Target, the MIP18 family-like domain-containing protein from Bacteria (possibly one domain of it): MRDAFRSVYDPEFGVSVEDLGLIYDIRVDSGGRAMIEMTLTSMYCPAGEVILAGVQAAARAVPGVTDVEVSLVWTPAWTPDRLSAEARRQLGWGGTSLQG
Starting binder, a nanobody of 120 residues: EVQLVESGGGLVQAGGSLRLSCAASGFTYSILHTTWYRQAPGKEREWVAAIDKYGGTTYADSVKGRFTISRDNSKNTVYLQMNSLKPEDTAVYYCNVFLRLSRRTWRDYWGQGTQVTVSS

Predicted complex (target, then binder):
């Protein structure tokens, strides 16, 4: 399931939600309900609903998933430390200092 | 508590038209998007069309130009207008709504399905 989220992009960054580190937890129960806990890069992200819809669509497409629930959480707060190596490279942060 | 009711299916001759409805109730927040799927006997469920809360629409290539998805926000109802129907459109049609349940939680829900049969 986590690989499915590599096709869901944050339109502000052009980077997948998986590579941004927005997906905090993924559970699928015995009835096929996927329960996804995620965040956004800020509370004021104008693309938040687009990202939520993309996450639902990607999770729904996974074999065995019948229903999708997405919870938006703000703790722990997202920071750039959550970026994947690929995301750091795409944003120009790869191999350089970690200062903001 | 959340309820979806699909309607508008039936038997129609090839070249005919039907309008499907998906009416949603039992929630206090808003719908983010609604998606129509269909499933023919012995086949996998196929994505057909979607409409988001901003009115953006998308369609499967097999139905582009023939099907139109629309929404009436005053009734929390989404419609699928199906024109120029073909026998290969025969299927049970399902709506799926992704809606906000609370300040922090969104969940999808499925309708019961409505049968569309297109005869030659």

Numbering ran sequentially along each chain. The structures were modelled, and every effect on binding given here was calculated rather than measured at the bench.

The site on the target combined a helical face (E49, V50, L52, A53, Q56, R60) with strand residues R33 and D67 to L72, plus loop residues T66 and W74. It was therefore part greasy and part charged, with acids at E49, D67 and E69 and bases at R33 and R60. In the starting binder, L32 and H33 (CDR1) and K53 and Y54 (CDR2) faced the helix around E49, A53 and Q56. CDR3 supplied most of the rest: F98 met Q56 and V70, while R104 to D108 ran beside the strand from D67 to L72. The framework residue W110 rested on R60 and hydrogen-bonded to the backbone of T66. Each variant below was compared with the working design, meaning the best one so far.

The first variant carried L32->P/F98->S. It was a far poorer predicted binder, and the working design stayed as it was. L32 had lain against target E49, and F98 against Q56 and V70. Neither new residue could be placed reliably. Serine is small and polar, so lost greasy contact at 98 was a likely factor, but the pair could not be separated.

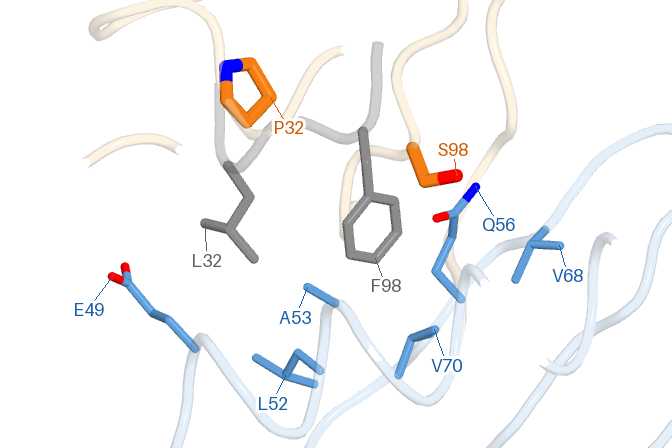
Binder substitutions L32->P and F98->S near target E49, L52, A53, Q56, V68 and V70, with old side chains gray, new ones orange and target residues blue. Throughout, dashed lines are the polar contacts of just the one model drawn; a bond that most other predictions lack is treated as absent in the text.

Next came W106->V/R107->V, also in CDR3. This variant ranked lower in the predictions and was set aside. W106 had covered target L52 and L72 and shared a backbone-to-backbone hydrogen bond with V70; R107 had lain along E69, with the like-charged R33 close by. Valine is smaller than tryptophan and lacks arginine's charge, so either loss may have contributed.

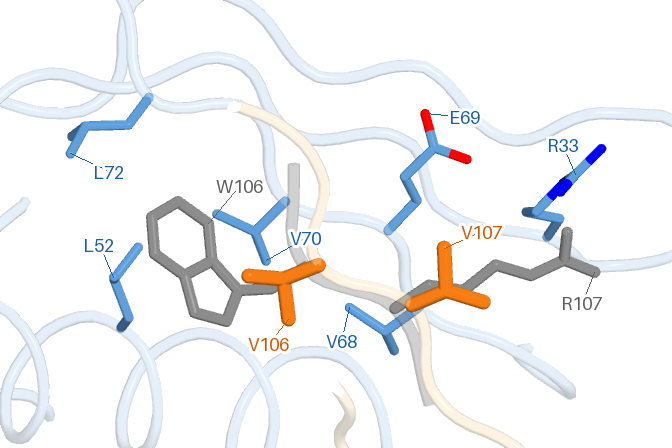
Binder substitutions W106->V and R107->V near target R33, L52, V68, E69, V70 and L72.

R107->E was then tested alone. The result was a far poorer predicted binder, so R107 was retained. Because nothing else changed, the drop belonged to this position. The old arginine had touched both R33 and E69 on the target. A glutamate there would probably have been repelled by E69, though the variant's own contacts were too uncertain to confirm it.

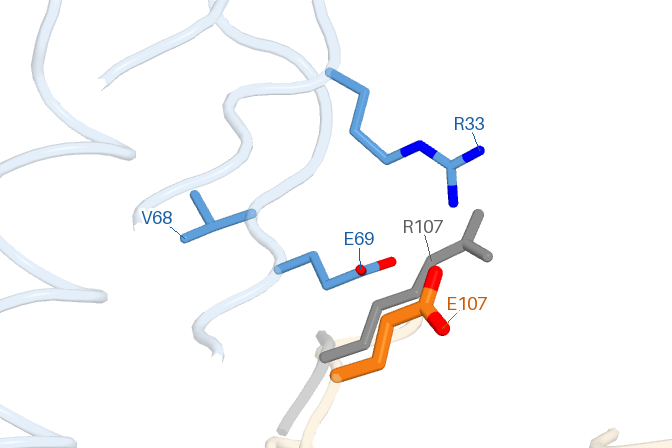
Binder substitution R107->E near target R33, V68 and E69.

K53->G/R107->G removed two side chains, one in CDR2 and one in CDR3. The variant ranked far lower in the predictions and was dropped. K53 had formed a salt bridge with target E49, and R107 had contacted R33 and E69. Glycine could replace neither charge, which probably hurt, but the share due to each position remained unknown.

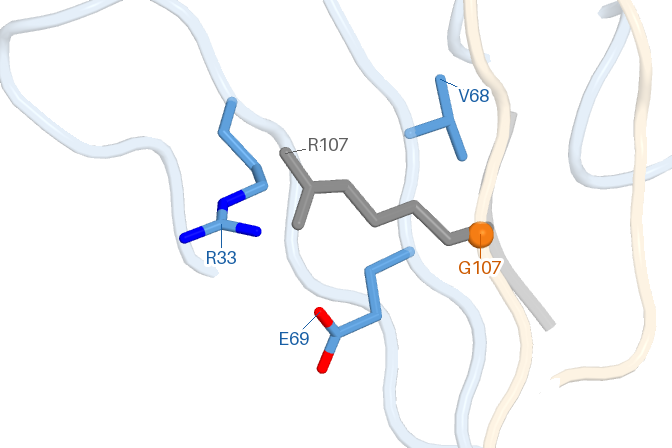
Binder substitution R107->G near target R33, V68 and E69.

The following variant combined F98->D/T105->I. It was a far poorer predicted binder, leaving the working design unchanged. F98 had sat on Q56 and V70, and T105 on E69. Putting a charged aspartate where an aromatic ring had met V70 was a plausible cause, but this pair alone could not show what I105 did.

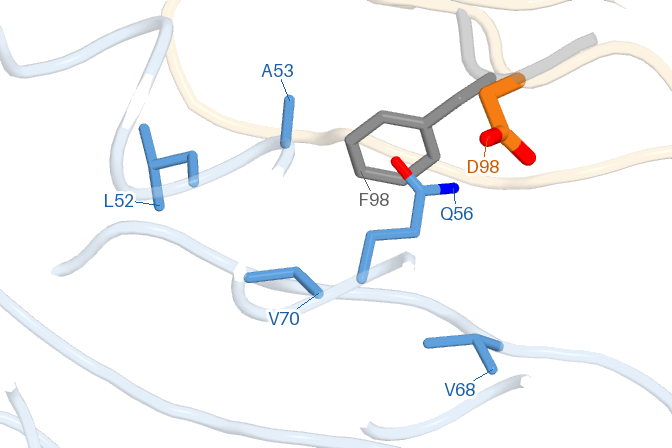
Binder substitution F98->D near target L52, A53, Q56, V68 and V70.

S30->H/R104->N changed CDR1 and CDR3 together. This was a better predicted binder and became the working design. S30 had made no steady contact, whereas H30 lay against target E49 and hydrogen-bonded to it. N104 kept the backbone-to-backbone hydrogen bond with L72 that R104 had made. W106 also gained contact with E49, while K53 and Y54 each lost one there. The new histidine contact may have helped, but N104 could have contributed too.

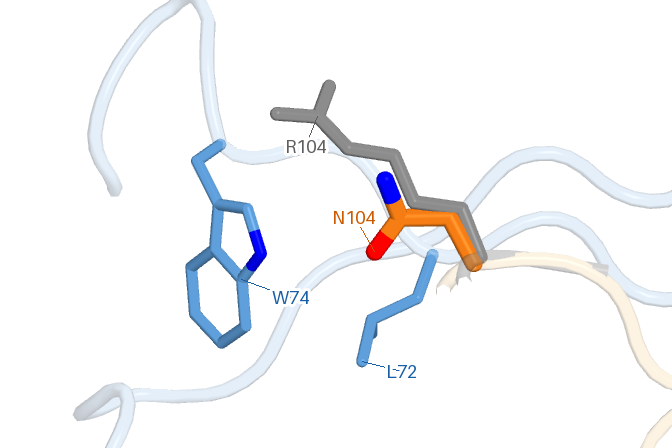
Binder substitution R104->N near target L72 and W74.

With those changes in place, R107->T/D108->L was tried. The variant ranked far lower in the predictions and was not carried forward. R107 had rested on E69. The D108 side chain had hydrogen-bonded to Q56 and to the backbone of V68, and its own backbone had bonded with V68's, all despite the nearby like charge of D67. Leucine's side chain cannot hydrogen-bond, a likely part of the loss, with the loss of arginine's charge as another candidate.

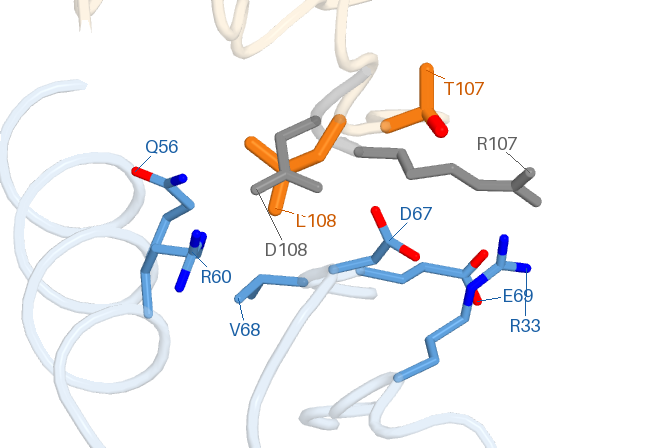
Binder substitutions R107->T and D108->L near target R33, Q56, R60, D67, V68 and E69.

H30->K/F98->T revisited two positions. It gave a far poorer predicted binder, and H30 and F98 both stayed. By now F98 touched L52, A53, Q56 and V70. Threonine is smaller and has no ring, so it probably covered that patch less well. Lysine's charge should have been compatible with target E49, yet its effect could not be isolated here.

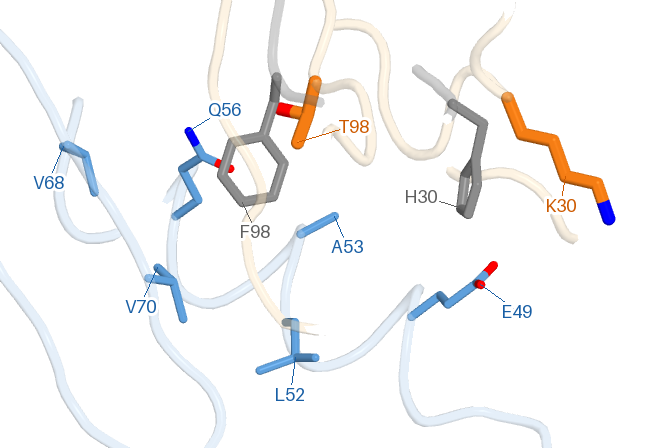
Binder substitutions H30->K and F98->T near target E49, L52, A53, Q56, V68 and V70.

H33->T was a single substitution in CDR1. The variant ranked higher in the predictions and became the working design. Its contacts did not explain why: H33 had lain on target A53 and hydrogen-bonded to Q56, whereas T33 only grazed A53. W106 also lost its contacts with E49, and R107 no longer lay against E69.

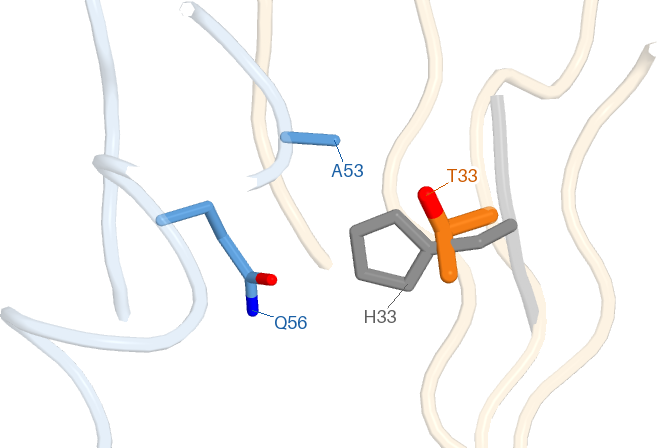
Binder substitution H33->T near target A53 and Q56.

T105->G, again alone, was a poorer predicted binder and went no further. T105 had rested on target E69, while G105 made only marginal contact with V70. Y54 gained a hydrogen bond to E49, but that did not offset the drop. The missing side chain was the simplest explanation.

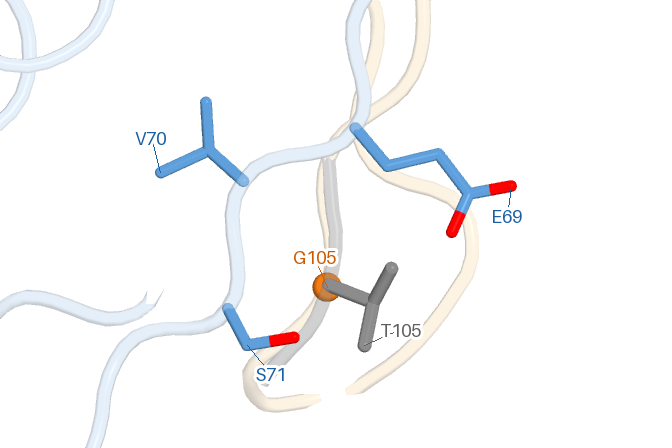
Binder substitution T105->G near target E69, V70 and S71.

F98->Y/D108->F placed two aromatic residues in CDR3. The result ranked far lower in the predictions, so the working design was kept. The binder was modelled in a different place: Y98 met target F13 and L91, and F108 met P80, L83, L91 and W93. The former D108 bonds to Q56 and V68 were gone. Phenylalanine's side chain could not have replaced them, but the shift could not be assigned to either substitution.

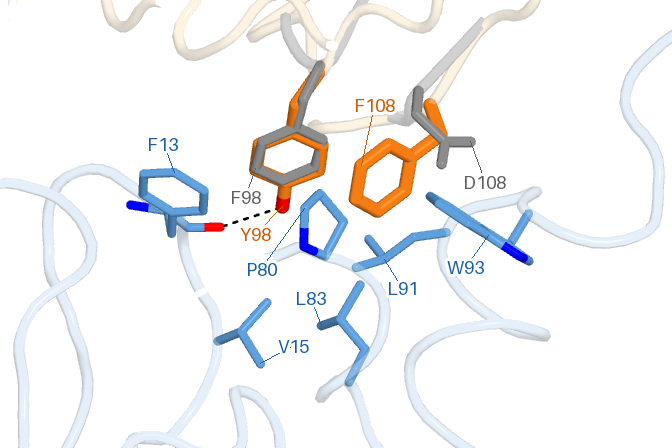
Binder substitutions F98->Y and D108->F near target F13, V15, P80, L83, L91 and W93, with the earlier binder laid onto the variant's pose.

F98->L/N104->T came next. This variant was a far poorer predicted binder and was discarded. Leucine is greasy like phenylalanine but has no aromatic ring, so the ring may have mattered against L52, A53, Q56 and V70. N104 had held only a backbone-to-backbone bond with L72, and the part played by T104 stayed open.

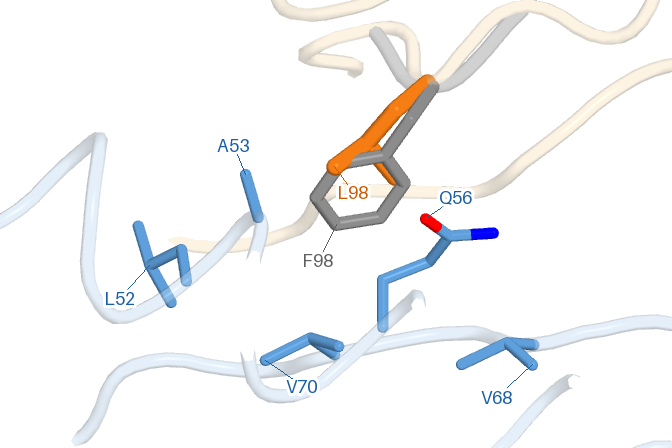
Binder substitution F98->L near target L52, A53, Q56, V68 and V70.

W106->H/R107->Q followed. It ranked far lower in the predictions, and neither residue was adopted. W106 had covered L52 and L72, and R107 now formed a salt bridge with target E69. Glutamine is neutral and could not have kept that salt bridge, a probable cost. Histidine's smaller ring may have added to it.

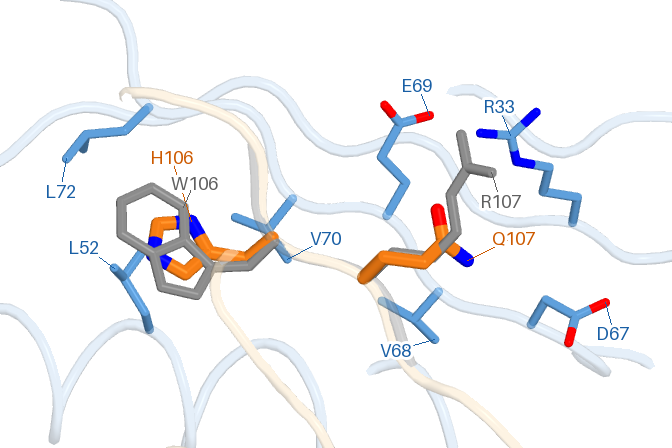
Binder substitutions W106->H and R107->Q near target R33, L52, D67, V68, E69, V70 and L72.

L32->R/F98->T paired a CDR1 change with one in CDR3. It was a far poorer predicted binder, so L32 and F98 remained. Arginine's charge might have suited target E49, but no dependable contact was seen. The loss of the F98 ring over the greasy patch was the likelier problem, though the pairing left this unproven.

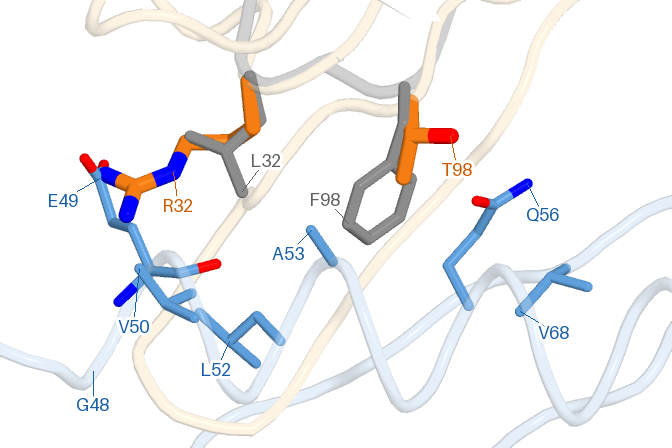
Binder substitutions L32->R and F98->T near target G48, E49, V50, L52, A53, Q56 and V68.

T105->I was now tested by itself. The variant ranked higher in the predictions and became the working design. I105 reached both E69 and S71, where T105 had touched only E69, and W106 regained a hydrogen bond to E49. Isoleucine's larger side chain probably accounted for the wider contact.

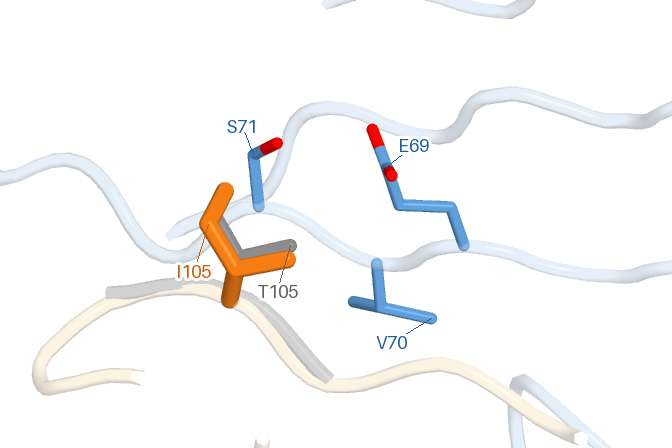
Binder substitution T105->I near target E69, V70 and S71.

L32->V/D108->F gave a far poorer predicted binder and was rejected. V32 replaced a leucine that had lain against target E49, and F108 replaced the aspartate bonded to Q56 and V68. Phenylalanine's side chain cannot hydrogen-bond, so the loss at 108 was a reasonable suspect; valine's effect could not be separated.

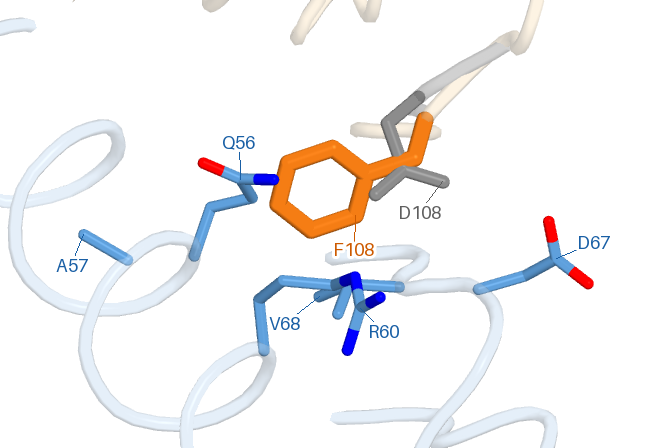
Binder substitution D108->F near target Q56, A57, R60, D67 and V68.

Y54->W/W106->Y altered CDR2 and CDR3. This variant was a better predicted binder and replaced the working design. Y54 had barely met V50, while the larger W54 covered both E49 and V50. Y106 kept the hydrogen bond to E49, the contact with L52 and the backbone-to-backbone bond with V70, but gave up L72. Y37 also came to rest on R60, and R100 formed a salt bridge with E49. The wider reach of W54 may have helped, but the two substitutions were never tested apart.

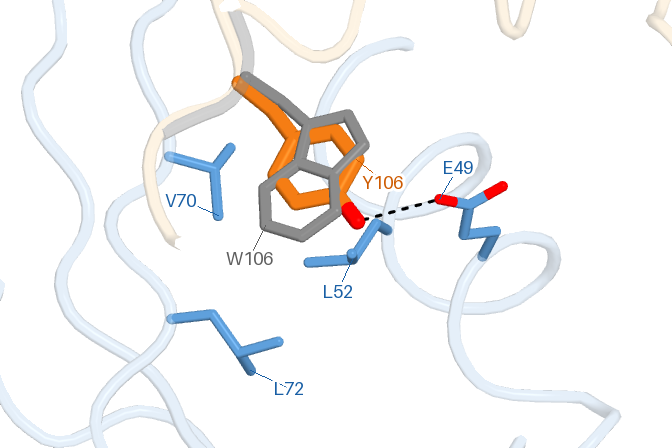
Binder substitution W106->Y near target E49, L52, V70 and L72.

That last variant was the best overall and ranked far higher than the starting binder in the predictions. It carried S30->H, H33->T, Y54->W, R104->N, T105->I and W106->Y.

Final binder: EVQLVESGGGLVQAGGSLRLSCAASGFTYHILTTTWYRQAPGKEREWVAAIDKWGGTTYADSVKGRFTISRDNSKNTVYLQMNSLKPEDTAVYYCNVFLRLSRNIYRDYWGQGTQVTVSS

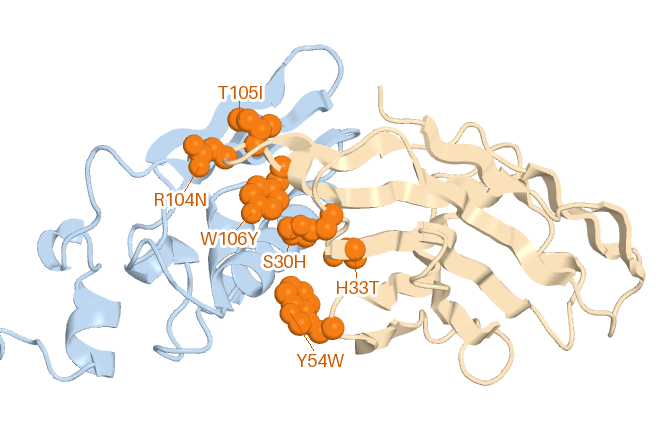
The whole final complex, with the target pale blue, the binder pale orange and the changed side chains as orange spheres.

Overall, the predictions favored a binder that matched each part of this mixed surface. Position 98 called for phenylalanine over L52, A53, Q56 and V70: serine, aspartate, threonine, tyrosine and leucine all came with large drops, though always beside a second substitution. Position 107 called for arginine facing E69. Glutamate failed there alone, and the neutral replacements fared poorly in pairs. Position 108 favored aspartate, whose side chain bonded to Q56 and the V68 backbone; leucine and phenylalanine appeared only in losing pairs.

At 105, a bulky greasy side chain was favored, since isoleucine beat threonine and glycine fell below it, each tested alone. At 106, a large aromatic residue looked best, with tyrosine doing well beside W54 and valine and histidine doing poorly beside changes at 107. Around E49, H30, W54 and the positive charges of K53 and R100 fitted the final model, but their separate worth was unproven. L32 was best left alone for lack of a clean test. T33 was favored over histidine for reasons the contacts did not reveal. The main things to avoid were an acid facing E69, small or polar residues at 98, and loss of the hydrogen-bonding side chain at 108.